Designing a minibinder against a hemerythrin domain-containing protein

The target was a hemerythrin domain-containing protein from a Gammaproteobacteria bacterium.

Target sequence: MQNLLGETAPDFSDPLALLTACHGRMLGLCELLERLPEHQATHGNDDELSAAANRLLRYFDQAAPLHHQDEEQDLLPLLGGRLEPEIRHRLETEHEEQHALWARLRTDLLAAVDGRARPLEAARIHAFVEACRDHIAFEETQVLPLARTALNAEALARLGQAMAARRGLSDRELP

Starting binder sequence: MKTKIEIEVEKFQKRLERLSIEDAIAVIKVLARGNKELRAKLLKALIKEFSANEEDAKYALKKVRAYLKESR

Here is the predicted structure of the unmutated complex.
């Protein structure tokens, strides 16, 4: 539960809130993706399309894998036996599916950035967006609530430290 | 000769290339602990990094404003 004083910038001391913030960012980028086919049909491969494509490429090539690693390498092990094996398997399988769908869509976005006359396929975008939305809904309803009740302060601190280290902060820089 | 703050800003700029806006703000909170000059410079670097796209720029400014209000 968020602080009643309106805390709006989560950090590594509240790692579950930071994971939720990343989910919010991903959902916003999914909305951007859904607008691209119509934009391209109307305006072609203009500077606005290139900027949007580069934004998506940056996030899904760089930041999204860190988020998935936070979950697979740190959150899931900390939950251990509290998480049913089927839920762990589903989470990992859905990450793999998202990576595969992204790899296909990535090629289309790179072509658009290069100015090549290659239509962005709405069906391909829809498949990726649905996979992301369903996955985020699953995590927000089934995994993160369990983590909030199951992880004590020490486990949360370990999660936050692992997330910070994954993003390049050294032990000297951590609180 | 580079100052300590200049060194920290350069290190942050290299990290920033691989970070989302939310992650970058979380990193700034750790690096800038109690140092308002460093915080201002790191936040400026964040805004510059995301300034090429209008929607990113709006989003980054929104998050920076929220952080600064939290610090009042």
């Amino acid at each position: 539960m968020q602080n009643l004083l309106g805390e709006t910038a989560p950090d590594f001391s509240d790692p579950l809130a930071l994971l939720t913030a990343c989910h919010g960012r991903m959902l916003g980028l999914c909305e951007l993706l859904e607008r691209l086919p119509e934009h391209q049909a109307t305006h072609g491969n203009d500077d606005e399309l290139s900027a949007a494509a580069n934004r998506l490429l940056r996030y899904f090539d760089q930041a999204a894998p860190l988020h998935h690693q936070d979950e697979e390498q740190d959150l899931l092990p900390l939950l251990g036996g509290r998480l049913e094996p089927e839920i762990r398997h589903r989470l990992e399988t859905e990450h793999e599916e998202q990576h595969a769908l992204w790899a296909r869509l990535r090629t289309d976005l790179l072509a658009a950035v290069d100015g090549r006359a290659r239509p962005l396929e709405a069906a391909r975008i829809h498949a990726f967006v649905e996979a992301c939305r369903d996955h985020i809904a699953f995590e927000e309803t089934q995994v993160l609530p369990l983590a909030r009740t199951a992880l004590n302060a020490e486990a949360l601190a370990r999660l936050g430290q692992a997330m910070a280290a994954r993003r390049g902060l050294s032990d000297r820089e951590l609180p | 000769m580079k100052t300590k703050i200049e060194i920290e800003v350069e290190k942050f700029q290299k990290r920033l290339e691989r970070l989302s806006i939310e992650d970058a703000i979380a990193v700034i909170k750790v690096l800038a602990r109690g140092n308002k000059e460093l915080r201002a410079k790191l936040l400026k670097a964040l805004i510059k990094e995301f300034s090429a796209n209008e929607e990113d720029a709006k989003y980054a400014l929104k998050k920076v404003r929220a952080y600064l209000k939290e610090s009042r």

Every structure and binding outcome described here was predicted by computation, not measured.

The first mutant combined Glu17Arg and Lys29Tyr. Binder Glu17 had hydrogen-bonded through its backbone to target Arg58, while Lys29 bonded to the backbone of target Ala9 and formed a salt bridge with target Asp11. Predicted affinity fell sharply, and the starting design remained the current lead. The mutant could not be placed reliably on the target. Losing the charge opposite Asp11 was a plausible cause, although the charge reversal at position 17 may have contributed.

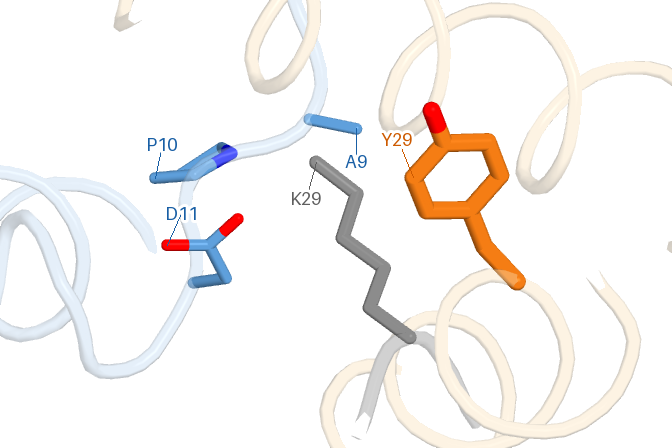
Lys29Tyr overlaid on the earlier pose, with the old side chain gray, the new one orange and target Ala9, Pro10 and Asp11 blue. Only one of the repeated predictions is pictured each time, with dashes for its possible hydrogen bonds; the discussion ignores those that don't recur across predictions.

Val27Thr and Ala66Ile came next. Val27, in the binder's second helix, had rested against target Phe12 and Leu169, and Ala66, in the fourth, only grazed target Thr8. The pair was predicted to boost binding and became the current lead. Thr27 kept the Leu169 contact alone, but Ile66 lay along target Glu7, Thr8 and Ala9, and binder Ile25, Lys29 and Glu70 gained contacts with the same loop. The larger hydrophobic side chain may have helped seat that loop, though neither replacement was tested separately.

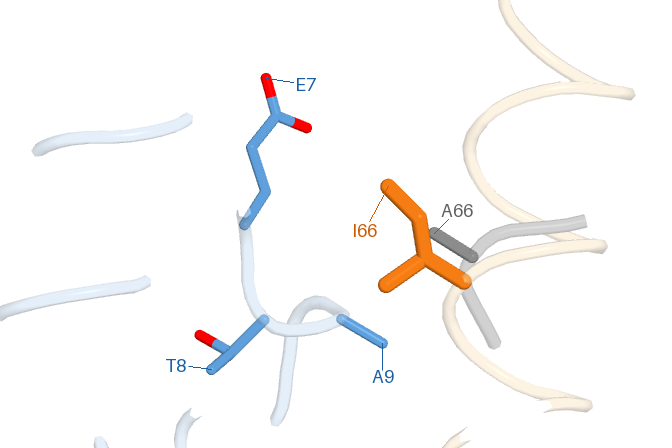
Ala66Ile beside target Glu7, Thr8 and Ala9.

Leu16Phe and Ala26Leu enlarged two binder residues. The backbone of Leu16 had bonded to target Arg58, and Ala26 sat against target Pro10, Asp11 and Phe12. This mutant was expected to be a much weaker binder and was set aside. No dependable complex emerged, perhaps because leucine overfilled a space suited to a methyl group, or because phenylalanine disturbed the first helix.

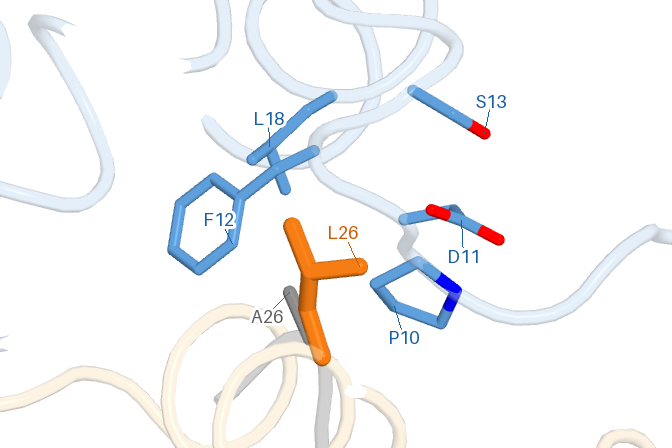
Ala26Leu overlaid on the earlier pose, near target Pro10, Asp11, Phe12 and Leu18.

Asp23Glu and Ile25Lys both altered the binder's second helix, where Asp23 had formed a salt bridge with target Arg167 and Ile25 touched target Pro10. Together they were predicted to diminish binding greatly, and the current lead stood. The binding arrangement was uncertain. Glutamate preserved the negative charge, so placing a charged lysine against the nonpolar proline ring seemed the likelier problem.

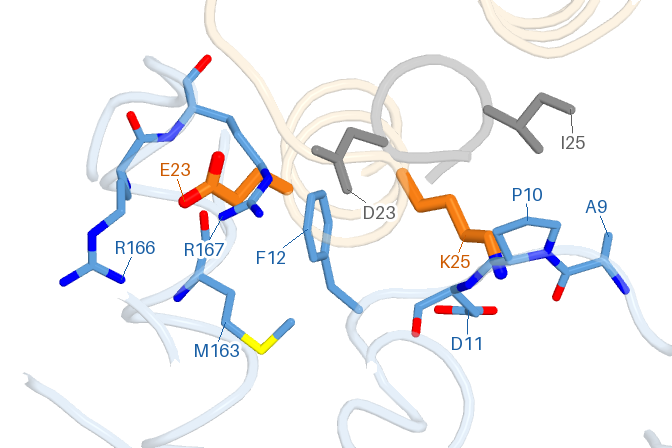
Asp23Glu and Ile25Lys overlaid on the earlier pose, near target Pro10, Phe12 and Arg167.

The next mutant carried Arg18Lys, Glu22Asp and Glu49Phe. Binder Arg18 had brushed the target helix around Gln62, Glu22 touched target Pro10 and Arg25, and Glu49 formed a salt bridge with target Arg58. Predicted affinity rose, and all three entered the current lead. Lys18 now rested against Gln62, Asp22 against target Pro10 and Ala21, and Phe49 against Arg58, while binder Lys63 also reached Pro10. An aromatic ring can lie against arginine's flat charged group, which may have offset the lost salt bridge, but the gain belonged to the set as a whole.

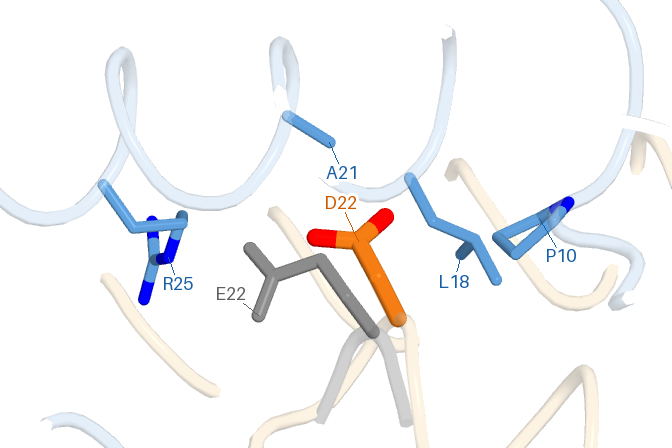
Glu22Asp among target Pro10, Leu18, Ala21 and Arg25.

Asp23Asn neutralized the binder's partner for target Arg167, and Lys63Glu reversed a charge beside target Pro10. The result was expected to be a far weaker binder and was not kept. It had no well-defined position on the target. Asparagine cannot form aspartate's salt bridge, a likely cost, although the new acid at position 63 could also have mattered.

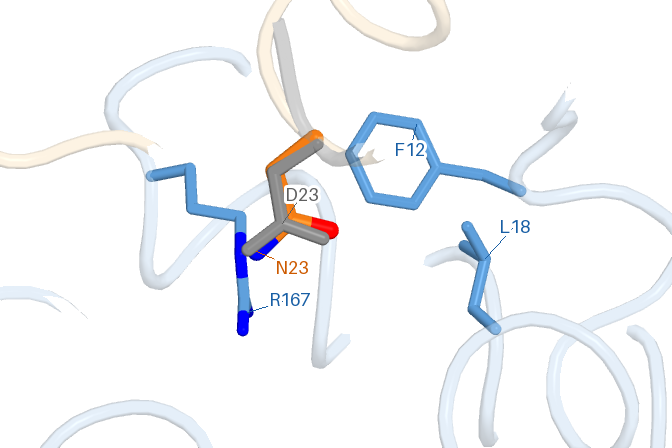
Asp23Asn overlaid on the earlier pose, near target Phe12, Leu18 and Arg167.

Leu19Lys and Asn53Gly changed two binder loops. Leu19 had leaned on target Arg167 and bonded through its backbone to target Arg58, while Asn53 touched target Arg55. Predicted affinity fell steeply, leaving the current lead unchanged. No trustworthy contacts could be read, but lysine may have repelled Arg167, and glycine may have loosened its loop.

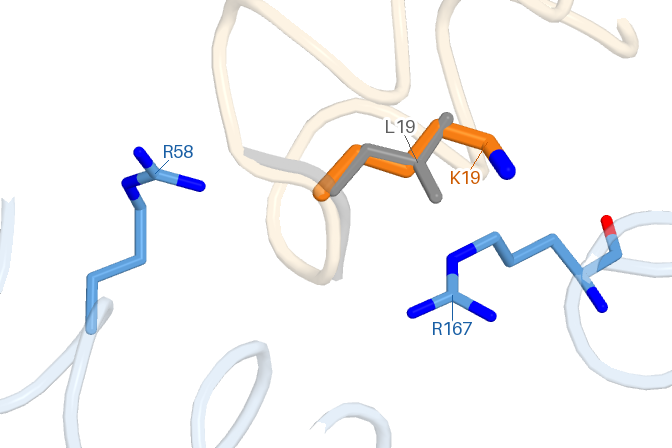
Leu19Lys overlaid on the earlier pose, with target Arg58 and Arg167.

Arg15Leu, Arg33Lys and Asn53Leu were then tried together. Binder Arg15 had hydrogen-bonded to the backbone of target Gly168, Arg33 touched target Pro175, and Asn53 lay against target Arg55. These replacements were predicted to diminish binding severely and were dropped. The complex was poorly defined. Leucine's side chain cannot donate a hydrogen bond, so losing the link to Gly168 was one possible explanation.

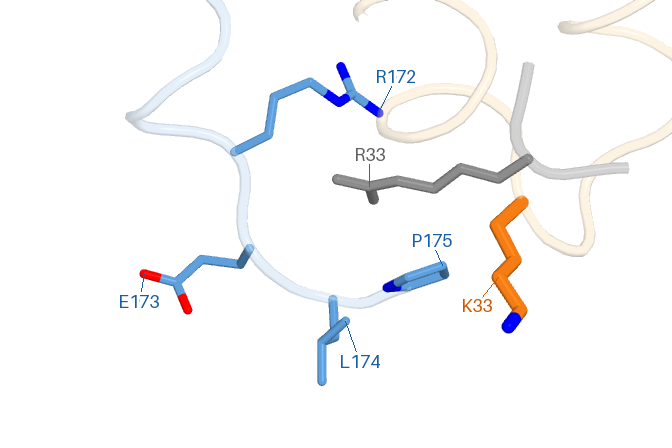
Arg33Lys overlaid on the earlier pose, beside target Arg172, Glu173, Leu174 and Pro175.

Another mutant paired Glu17Val with Thr27Met. Binder Glu17 had made only glancing contact with target Arg58 and Gln62, and Thr27 touched target Leu169. It was expected to be a much weaker binder and was discarded. Val17 stayed peripheral, while Met27 reached target Arg167 as well as Leu169. However, binder Ile25, Ala26 and Lys63 all lost contact with target Pro10, suggesting that the longer methionine may have gained its contact at the expense of the neighboring fit.

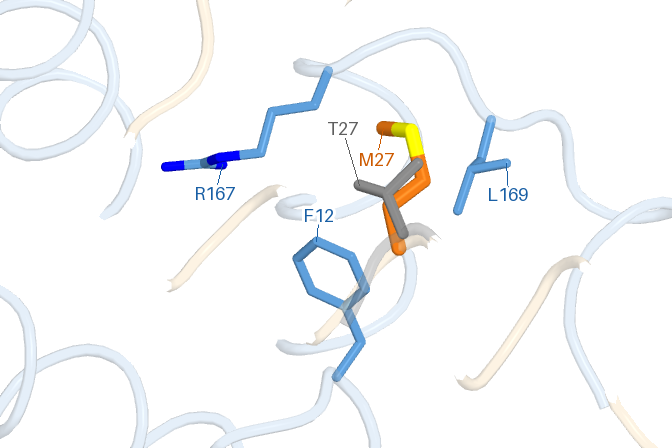
Thr27Met with target Phe12, Arg167 and Leu169.

Ile25Ala, Val30Pro and Phe50Tyr replaced binder residues that had touched target Pro10, Leu169 and Arg58, respectively. Predicted affinity fell, and the current lead was retained. Pro30 still met Leu169, but Ala25 had no lasting contact and Tyr50 scarcely reached Arg58. Binder Asp22, Ala26 and Lys29 also lost their links to Pro10, which new contacts with target Phe12 and Tyr59 apparently did not offset. Both the shortened side chain at 25 and a proline within the helix could have unsettled this region.

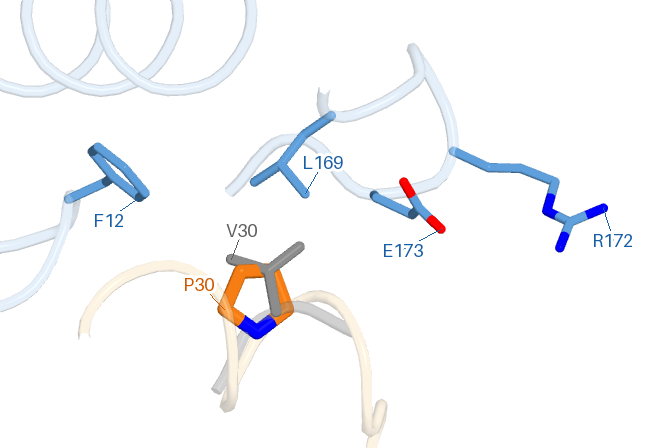
Val30Pro near target Phe12, Leu169, Arg172 and Glu173.

Asp22Gln and Ala26Met lengthened two side chains on the binder's second helix. Asp22 had contacted target Pro10 and Ala21, and Ala26 was tucked among target Pro10, Asp11, Phe12 and Leu18. The pair was predicted to diminish binding markedly and was rejected. No convincing placement was found. As with leucine earlier, crowding at position 26 was a reasonable inference, though each case involved a second replacement.

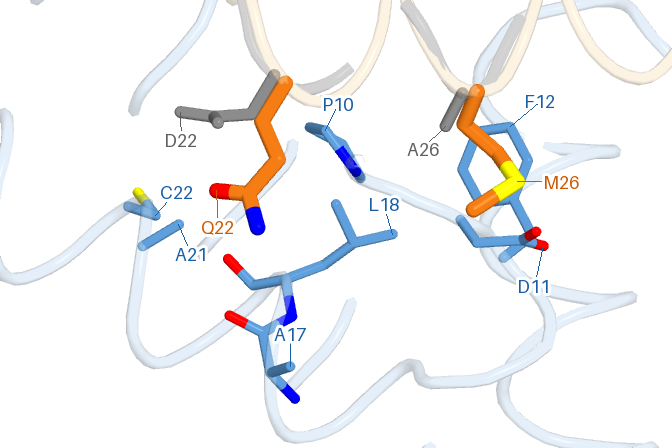
Asp22Gln and Ala26Met overlaid on the earlier pose, near target Pro10, Phe12, Leu18 and Ala21.

Lys18Glu was next combined with Lys62Arg. Binder Lys18 had rested against target Gln62, while binder Lys62 formed a salt bridge with target Glu7. Predicted affinity dropped far below that of the current lead, and the interface could not be modelled reliably. Because arginine retained the positive charge suited to Glu7, suspicion fell mainly on the reversal at position 18.

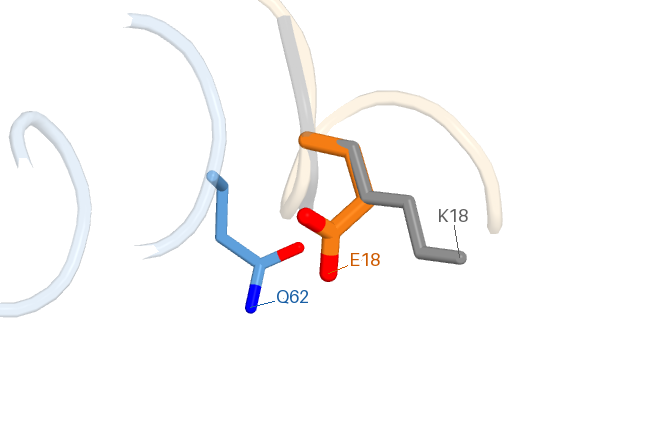
Lys18Glu overlaid on the earlier pose, beside target Gln62.

Lys29Gly and Lys62Leu exchanged two binder lysines for neutral residues. Lys29 had paired with target Asp11 and bonded to the backbone of target Pro10, and Lys62 had paired with target Glu7. A much weaker binder was expected, so neither was kept. Its position was unresolved, plausibly because both salt bridges to this acidic loop were gone. Glycine may also have destabilized the second helix.

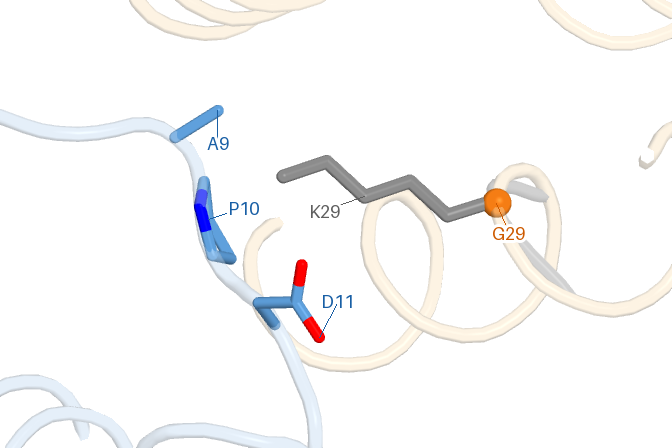
Lys29Gly overlaid on the earlier pose, with target Ala9, Pro10 and Asp11.

Asp23Glu then returned alongside Lys63Gln. Binder Asp23 had formed the salt bridge with target Arg167, and Lys63 touched target Pro10. This combination was predicted to boost binding and became the current lead. Glu23 kept the bridge and reached target Cys22, despite approaching the like charge of target Asp70, while Gln63 only skimmed target Ala9 and Pro10. Target Arg25 now paired with binder Asp22 instead of Asp56. The longer acid may have fitted better, and its acceptance here suggested that Ile25Lys had driven the earlier loss, although the backgrounds differed.

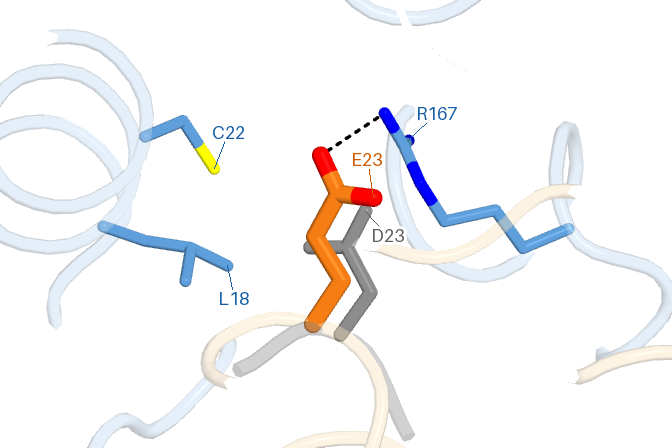
Asp23Glu with target Leu18, Cys22 and Arg167.

Lys18Glu reappeared with Asp56His. Binder Lys18 had lain against target Gln62 and Leu66, and Asp56 formed a salt bridge with target Arg55. Predicted affinity fell heavily, and the current lead held. No reliable complex was obtained. A second large loss with Glu18 strengthened the case against an acid there, but removing a charge partner of Arg55 could also have explained it.

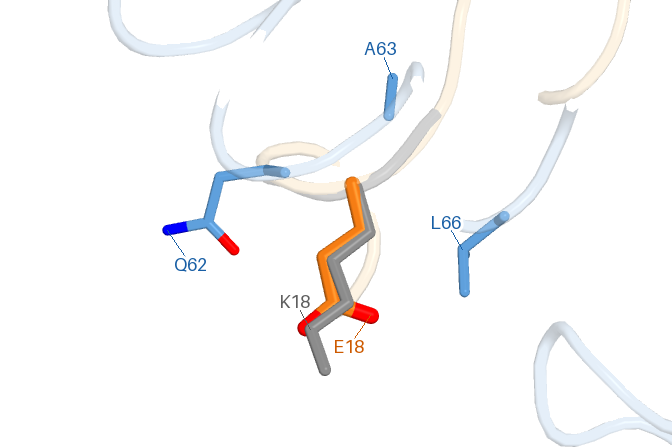
Lys18Glu overlaid on the earlier pose, near target Gln62, Ala63 and Leu66.

Lys29Leu, Asn53Lys and Asp56Asn affected two patches. Binder Lys29 had engaged target Asp11 and the backbone of Ala9 and Pro10, while binder Asn53 and Asp56 held target Arg55 by a hydrogen bond and a salt bridge. The mutant was expected to be a far weaker binder and was not adopted. Its contacts were uncertain, but leucine could not reproduce lysine's polar interactions, and the other replacements probably made the surface facing Arg55 too positive.

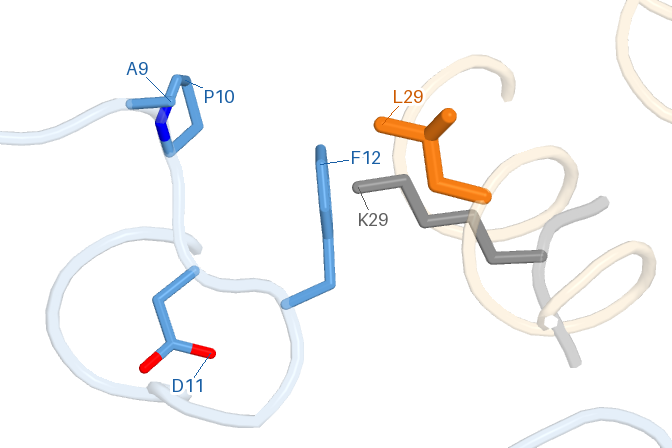
Lys29Leu beside target Ala9, Pro10, Asp11 and Phe12.

Ile25Ala was also tried with Asn53Asp and Tyr59Phe. Binder Ile25 had touched target Pro10, Asn53 bonded to target Arg55, and Tyr59 lay against target Arg25. The set was predicted to diminish binding and was not carried forward. Asp53 gained a salt bridge with Arg55 as binder Glu55 lost its own, and Phe59 met target Ala9 instead of Arg25. Ala25 made no stable contact, and binder Asp22 and Lys29 again let go of Pro10. This recurring pattern suggested that Ile25 helped hold the target loop in place.

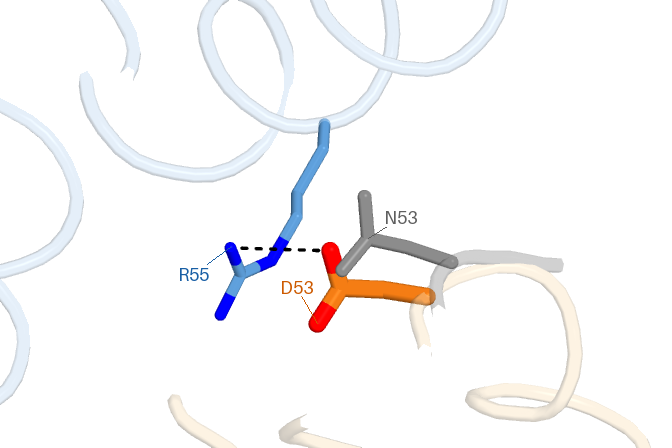
Asn53Asp beside target Arg55.

The best design overall carried Arg18Lys, Glu22Asp, Asp23Glu, Val27Thr, Glu49Phe, Lys63Gln and Ala66Ile. It was expected to be a much stronger binder than the starting design, and its interface was modelled with confidence.

Final binder sequence: MKTKIEIEVEKFQKRLEKLSIDEAIATIKVLARGNKELRAKLLKALIKFFSANEEDAKYALKQVRIYLKESR

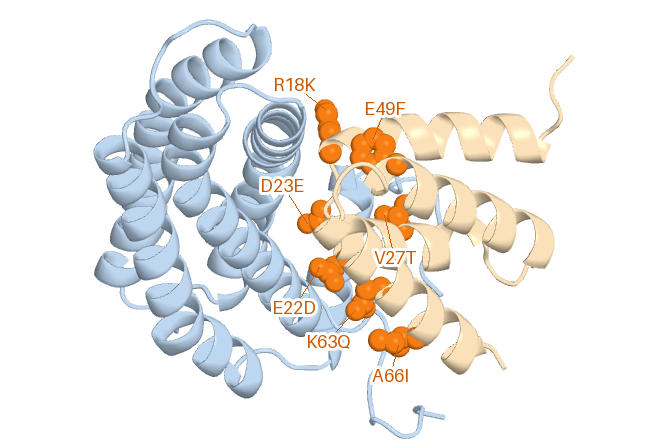
The final complex, with the target pale blue, the binder pale orange and side chains that differ from the start as orange spheres.

The predictions favored a binder that held the target loop from Glu7 to Phe12 closely. That meant lysines at binder positions 29 and 62 for target Asp11 and Glu7, hydrophobic isoleucines at 25 and 66, and a small alanine at 26. They also favored acids opposite the target's arginines, with binder Asp22 facing Arg25, Glu23 facing Arg167, and Glu55 and Asp56 facing Arg55, assisted by Asn53. Target Arg58 was met by the aromatic rings of binder Phe49 and Phe50 and by backbone hydrogen bonds from positions 16, 17 and 19. The binder's uncharged Thr27, Val30 and Leu31 covered target Leu169, its Arg15 bonded to target Gly168, and its Lys18 lay along target Gln62 and Leu66.

The predictions disfavored mutants with a long side chain at binder position 26 or 27, alanine or lysine at 25, an acid at 18, lysine at 19 or proline at 30, as well as those lacking the charge at 23, 29 or 56. Since every mutant combined replacements, these preferences remained inferences, best supported where different combinations agreed, as at positions 18, 25, 26 and 29.